How can a small protein grip a helical surface where charged arginines lie beside greasy leucine, methionine and tryptophan side chains? Charges need polar partners, while nonpolar patches need a close fit that shuts out water. This is the problem posed by a DUF6455 domain-containing protein from Roseivivax, here paired with a 78-residue minibinder.

Target sequence: MRPQPLGDPRRHLMRVRRMAKAIGADPAAARNSGVIEHAEWAEIVTRCRSCGAPERCDDWLDAHEESPDAMPGCLNARILEKLKP

Starting binder: DDLERFLRLVRRAAAKLKAKAERRDGGYSVLFIKASDNKYELYDEDLGWVLVQVDKRGRLVAIFESIEEAAEALLALQ

Predicted complex (target, then binder):
């Protein structure tokens, strides 16, 4: 049985960006200060691409312009918390 | 145009690499860099100016989300 293909990288990049913005994380500042490298940012996006609930994520993001925490079940919740200023 | 300005900066930075860009439907460009096993994709206005480094199997290697980040990455390929 084949593994499932990863989700579209453009759509998931937008999802991670929107999730980060919603919770107040700043991946750009983290990259600029060396907290994460460009490869680590790519890993975060790839992890999002393996998520089994992208439609729930989209609905959550549409409903939560701001939130103190990432959507329950977001695979990147812990790492995005570390990217808060 | 912001895309054209960005491409000029990237091409100037990568001139030694013989890079060229092709615009694609869906608002992105693909950069072809002769000396690399990696492909670079440039996403535009809906995502901002994002340069994505992808290996030959299509896996994301790195993501650069500003003109400065992208130029630095391409210069480092020399």
């Amino acid at each position: 049985m084949r593994p499932q293909p990863l989700g579209d990288p453009r759509r998931h990049l937008m999802r991670v960006r929107r999730m980060a913005k919603a919770i107040g994380a700043d991946p750009a500042a983290a990259r600029n200060s060396g907290v994460i490298e460009h490869a680590e940012w790519a890993e975060i996006v790839t992890r999002c691409r393996s998520c089994g609930a992208p439609e729930r994520c989209d609905d959550w993001l549409d409903a939560h312009e701001e939130s103190p925490d990432a959507m329950p079940g977001c695979l990147n919740a812990r790492i995005l918390e570390k990217l808060k200023p | 145009d912001d895309l054209e300005r960005f491409l000029r900066l990237v091409r100037r930075a990568a001139a030694k690499l013989k890079a060229k860009a092709e615009r694609r439907d869906g608002g992105y460009s693909v950069l072809f860099i002769k000396a690399s096993d990696n492909k670079y994709e440039l996403y535009d206005e809906d995502l901002g100016w994002v340069l994505v480094q992808v290996d030959k199997r299509g896996r994301l290697v790195a993501i650069f989300e500003s003109i400065e980040e992208a130029a630095e990455a391409l210069l480092a390929l020399q």

All structures and binding outcomes here come from prediction, and none has been measured. Each candidate is made from the running best, initially the starting binder, and compared with it.

What does V61E do on the binder's fifth strand? The candidate is expected to be a much weaker binder. Val61 only grazes the target's Ala39 and Ala42, and with glutamate no reliable complex emerges. A charge may be costly in these nonpolar surroundings.

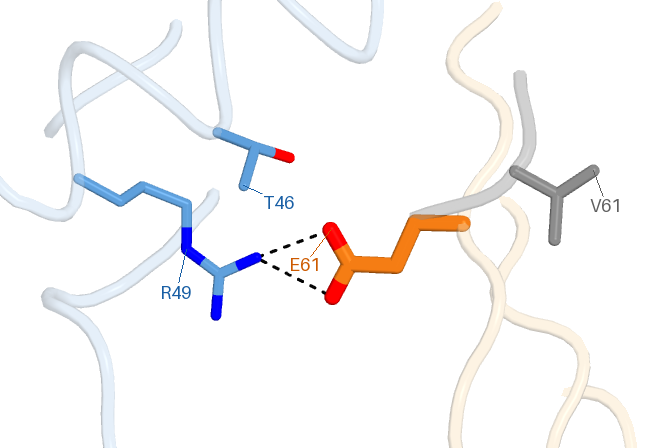
V61E near the target's Thr46 and Arg49, with the old side chain gray, the new one orange and target residues blue. Throughout, dashed lines are the polar contacts of just the one model drawn; the text follows the consensus of the predictions, so the two can differ.

How do A15P, V50I, L60F and A62P fare together? The predicted effect is strongly negative. Beforehand, binder Val50 rests on target Leu13 and binder Ala62 on target His38; afterwards the placement is uncertain. Prolines could disrupt the binder's first helix and fifth strand, though no single mutation can be blamed.

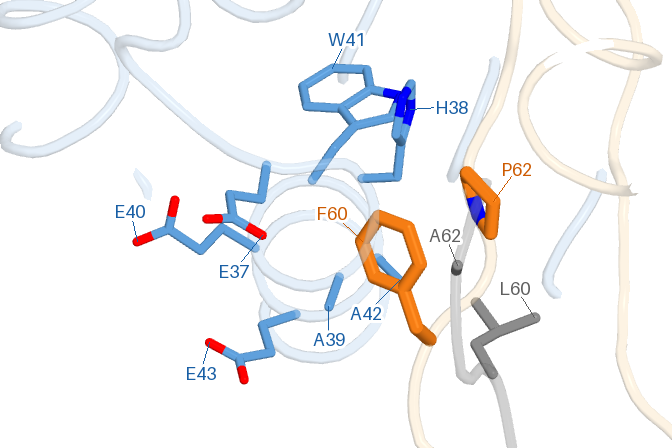
L60F and A62P, overlaid on the earlier pose, near target residues Glu37 to Glu43.

What about L47Q, in a binder loop? Binding is far less likely, by the model. Leu47 lies against the target's Arg10 and Met14, and its backbone hydrogen-bonds to Arg17. Glutamine yields no dependable pose, probably because its amide is a poor cover for methionine and arginine's hydrocarbon stem.

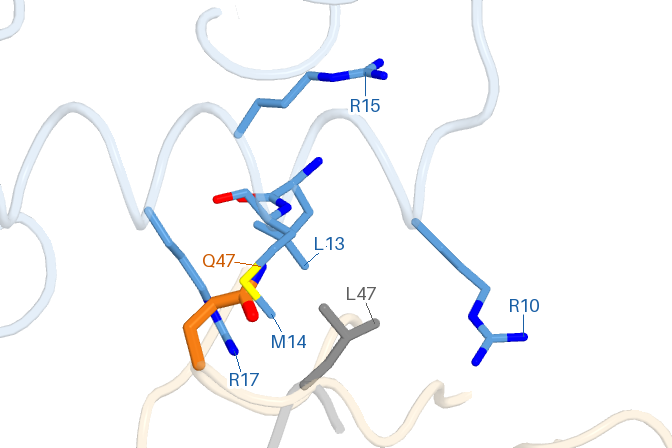
L47Q, overlaid on the earlier pose, with the target's Arg10, Leu13, Met14 and Arg17.

What happens when F64Y adds a hydroxyl on the fifth strand? The predicted effect is neutral, and the starting binder remains the running best. Either ring sits against target His38, so the hydroxyl seems to add little. Binder Glu65 also comes to touch target Leu13, without evident benefit.

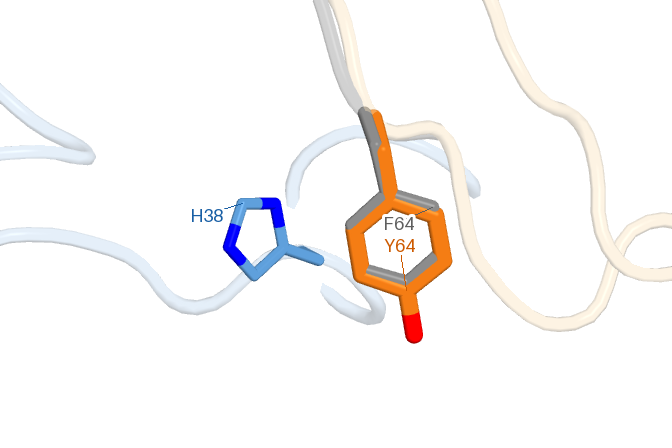
F64Y beside the target's His38.

And N38Y, on the binder's third strand? This candidate is expected to bind about as well and is not kept. Neither asparagine nor tyrosine makes lasting contact with the target from here.

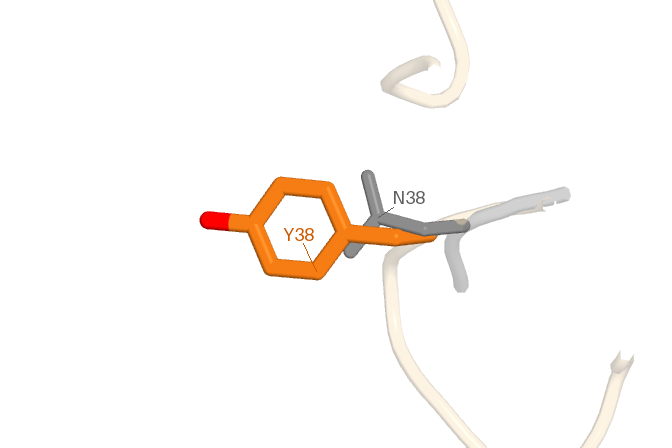
N38Y, with no target residue close enough to draw.

How does V61I compare? The likelihood of binding is essentially unchanged, by the model, so valine stays. Isoleucine brushes the target's Ala39 and Ala42 as valine does, and now His38 too. This peripheral position appears to accept either branched, nonpolar side chain.

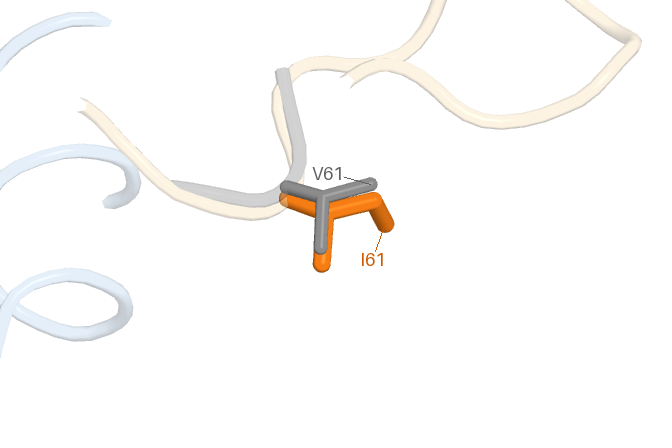
V61I, with no target residue within drawing range.

What follows when E65D shortens an acid in a binder loop? The candidate is expected to be a stronger binder and becomes the running best. Aspartate keeps glutamate's salt bridge to target Arg17 and hydrogen bond to Trp41, but trades packing on Arg31 and Trp41 for contact with Leu13. Binder Glu69 now lies against target Arg31. The shorter acid may hold the same polar partners with less flexibility to lose.

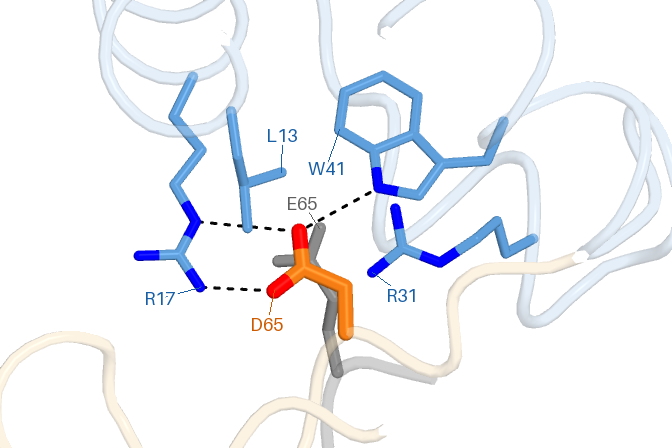
E65D among the target's Leu13, Arg17, Arg31 and Trp41.

What comes of combining D25Y, F64I, D65T and E69Y? The predicted effect is sharply negative, with no trustworthy arrangement of the chains. Binder Asp65 and Glu69 had paired with target Arg17 and Arg31, and both replacements are uncharged. That is a plausible cause, although the ring against target His38 disappears too.

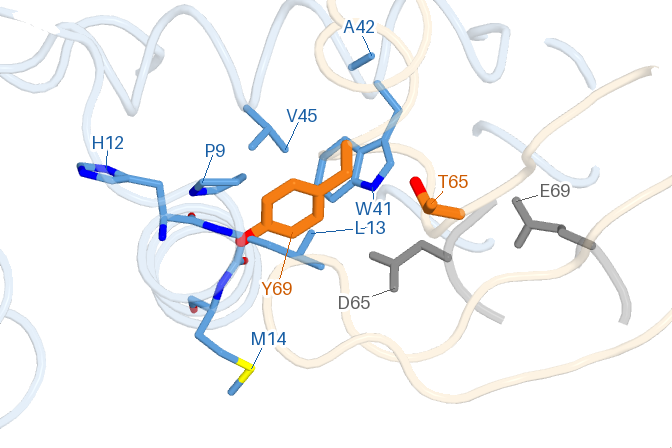
E69Y and D65T, overlaid on the earlier pose, near the target's Leu13, Met14, Trp41 and Val45.

What does V50T bring to its loop? The predicted effect is negligible, and the mutation is set aside. Threonine, shaped like valine, keeps the contact with target Leu13 and adds a hydrogen bond to Arg17. That bond may merely replace one with water.

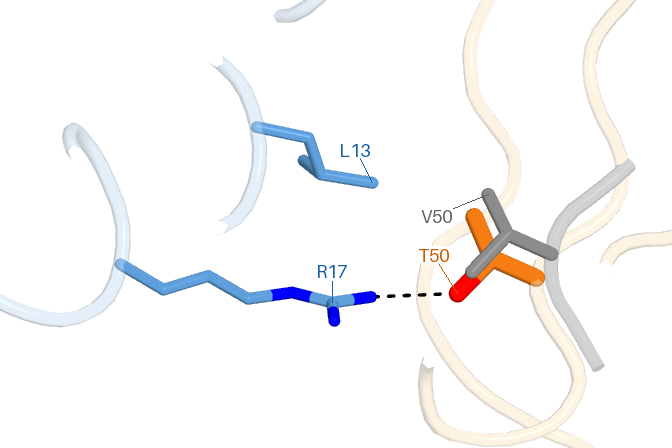
V50T with the target's Leu13 and Arg17.

How do R24S, A62E, D65E and L77A perform as a set? The candidate is far less likely to bind, by the model, and its position on the target is unresolved. Binder residues 24 and 77 had no regular target contacts, and Glu65 already worked in the starting model. Suspicion falls on the larger, charged residue replacing binder Ala62 against target His38, though damage to the fold is also possible.

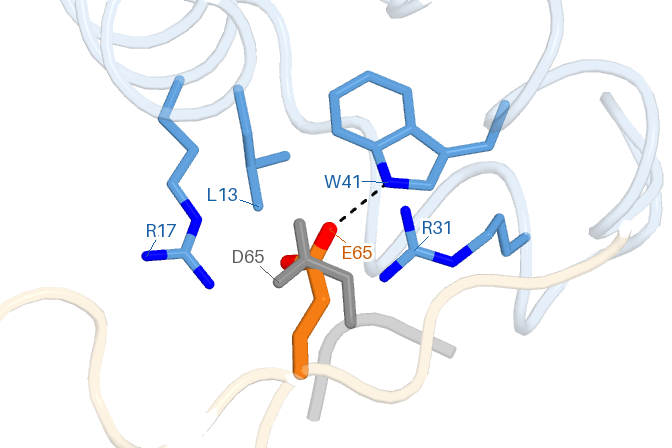
D65E with the target's Leu13, Arg17, Arg31 and Trp41.

What about V30I, L60V, A62Q and F64L? A much weaker binder is expected. Binder Ala62 and Phe64 both lean on target His38, and the altered chain finds no convincing fit. Crowding at 62 or losing the ring at 64 could be responsible, but neither is isolated.

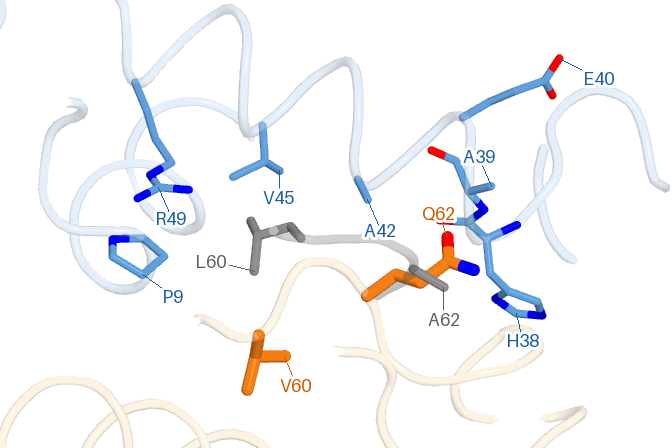
L60V and A62Q, overlaid on the earlier pose, near the target's His38, Ala42, Val45 and Arg49.

What is the effect of I63E, on the fifth strand? By the model, binding becomes far less likely. Ile63 nestles against the target's Trp41, Ala42 and Val45 while its backbone hydrogen-bonds to that of His38. Glutamate gives no credible complex, presumably because burying a charge in this nonpolar patch is expensive.

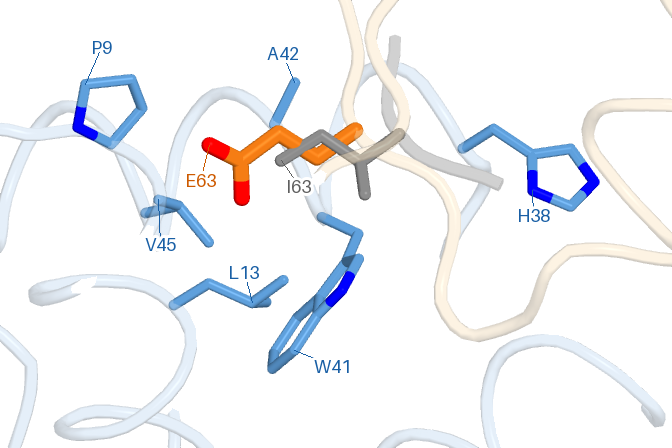
I63E, overlaid on the earlier pose, with the target's His38, Trp41, Ala42 and Val45.

How does L60W fare in the loop before that strand? The predicted effect is heavily negative. Leu60 only skims the target's Pro9, Ala42, Val45, Thr46 and Arg49, yet tryptophan leaves the docking uncertain. Light contact need not mean spare room, and the indole may be too bulky.

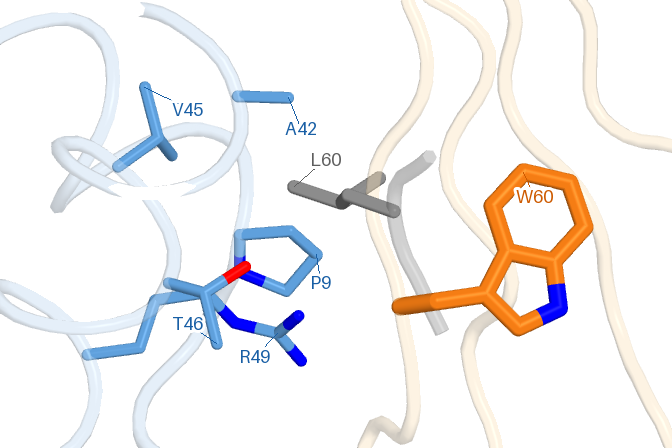
L60W near the target's Pro9, Ala42, Val45, Thr46 and Arg49.

What happens with D65S? The candidate is expected to be a far weaker binder, with no well-defined pose. Serine can hydrogen-bond, but cannot replace aspartate's salt bridge to target Arg17. Since both acids support a modelled complex, the charge probably matters.

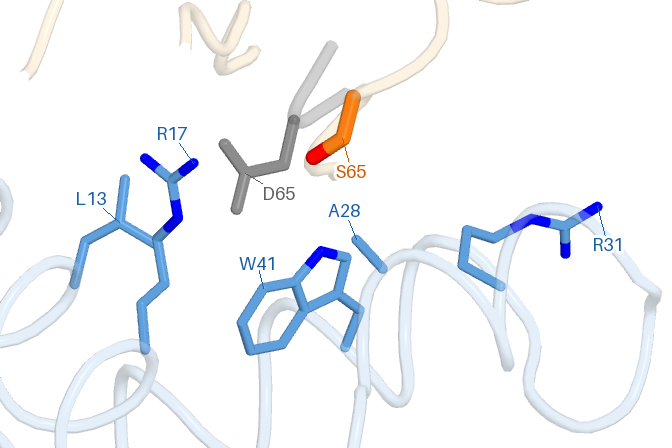
D65S with the target's Leu13, Arg17, Arg31 and Trp41.

Where do V50A, L60F, I63Q and E69D lead? The chance of binding falls steeply, by the model, and the interface cannot be placed. The set trims the binder's contact with target Leu13, enlarges residue 60, puts a polar group by target Trp41 and shortens the acid reaching target Arg31. Any of these could contribute.

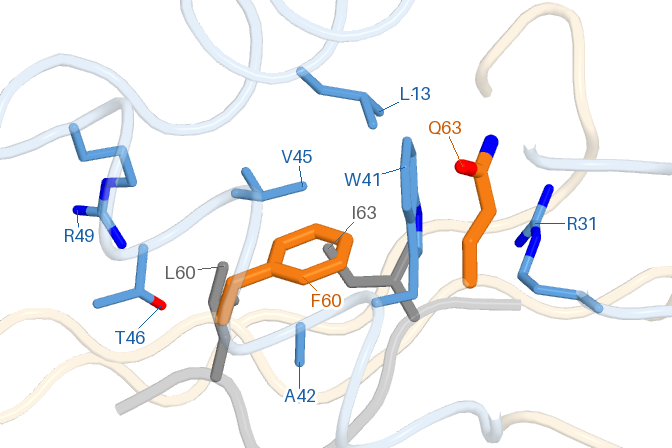
I63Q and L60F near the target's Trp41, Ala42, Val45 and Arg49.

And A62S, I63L, D65S and E69H together? The predicted effect is severely negative, without a settled binding mode. The acids facing target Arg17 and Arg31 are both gone. D65S is very damaging alone, so little can be concluded about its companions.

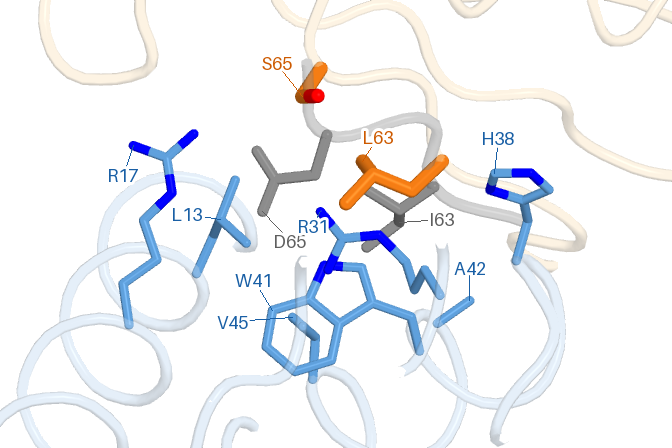
I63L and D65S, overlaid on the earlier pose, with the target's Arg17, His38, Trp41 and Val45.

What results from F32A, K34E, G48D and D65E? The candidate is expected to be a stronger binder and becomes the running best. Binder residues 32 and 34, on the second strand, stay clear of the target. Loop residue 48, which had no steady contact as glycine, now forms a salt bridge with target Arg17. Binder Glu65 keeps the bonds to target Arg17 and Trp41, exchanging contact with Leu13 for packing on Arg31 and Trp41, while binder Glu69 stops packing on Arg31.

Elsewhere, binder Tyr28 gains packing and a hydrogen bond with target Asp8, and binder Asp44 pairs with target Arg10. The added acid at 48 is an appealing explanation, especially as D65E reverses an earlier gain, but no candidate tests it alone.

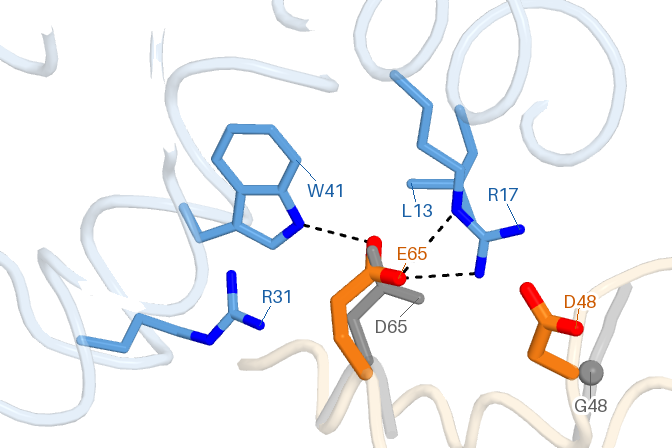
D65E and G48D with the target's Leu13, Arg17, Arg31 and Trp41.

This last candidate is the best overall, predicted to be a much stronger binder than the starting design and modelled with a confident interface. It differs from the start by F32A, K34E and G48D, with position 65 back at glutamate.

Final binder: DDLERFLRLVRRAAAKLKAKAERRDGGYSVLAIEASDNKYELYDEDLDWVLVQVDKRGRLVAIFESIEEAAEALLALQ

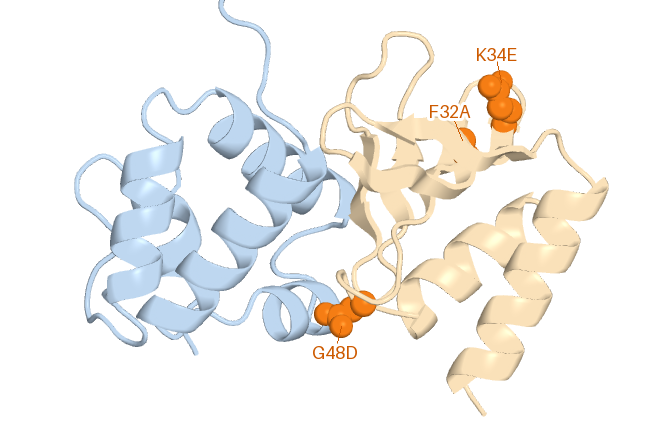
The final complex, with the target pale blue, the binder pale orange and side chains that differ from the start as orange spheres.

What, then, does this target want? The predictions favor nonpolar anchors bordered by acids. Binder Ile63 covers the target's Trp41, Ala42 and Val45, with its backbone bonded to His38, and binder Leu47 covers target Arg10, Leu13 and Met14. An acid at binder position 65, whether aspartate or glutamate, engages target Arg17 and Trp41. In the final model, binder Asp48 also meets target Arg17, binder Asp44 and Asp46 meet target Arg10, and binder Glu69 meets target Arg31, though their separate contributions are untested.

Around these, the predictions accept phenylalanine or tyrosine at binder position 64, valine or threonine at 50, and valine or isoleucine at 61. Keeping Ala62 is prudent, although it is only ever changed alongside other residues. They argue against glutamate at 61 or 63, glutamine at 47, tryptophan at 60, and giving up the negative charge at 65.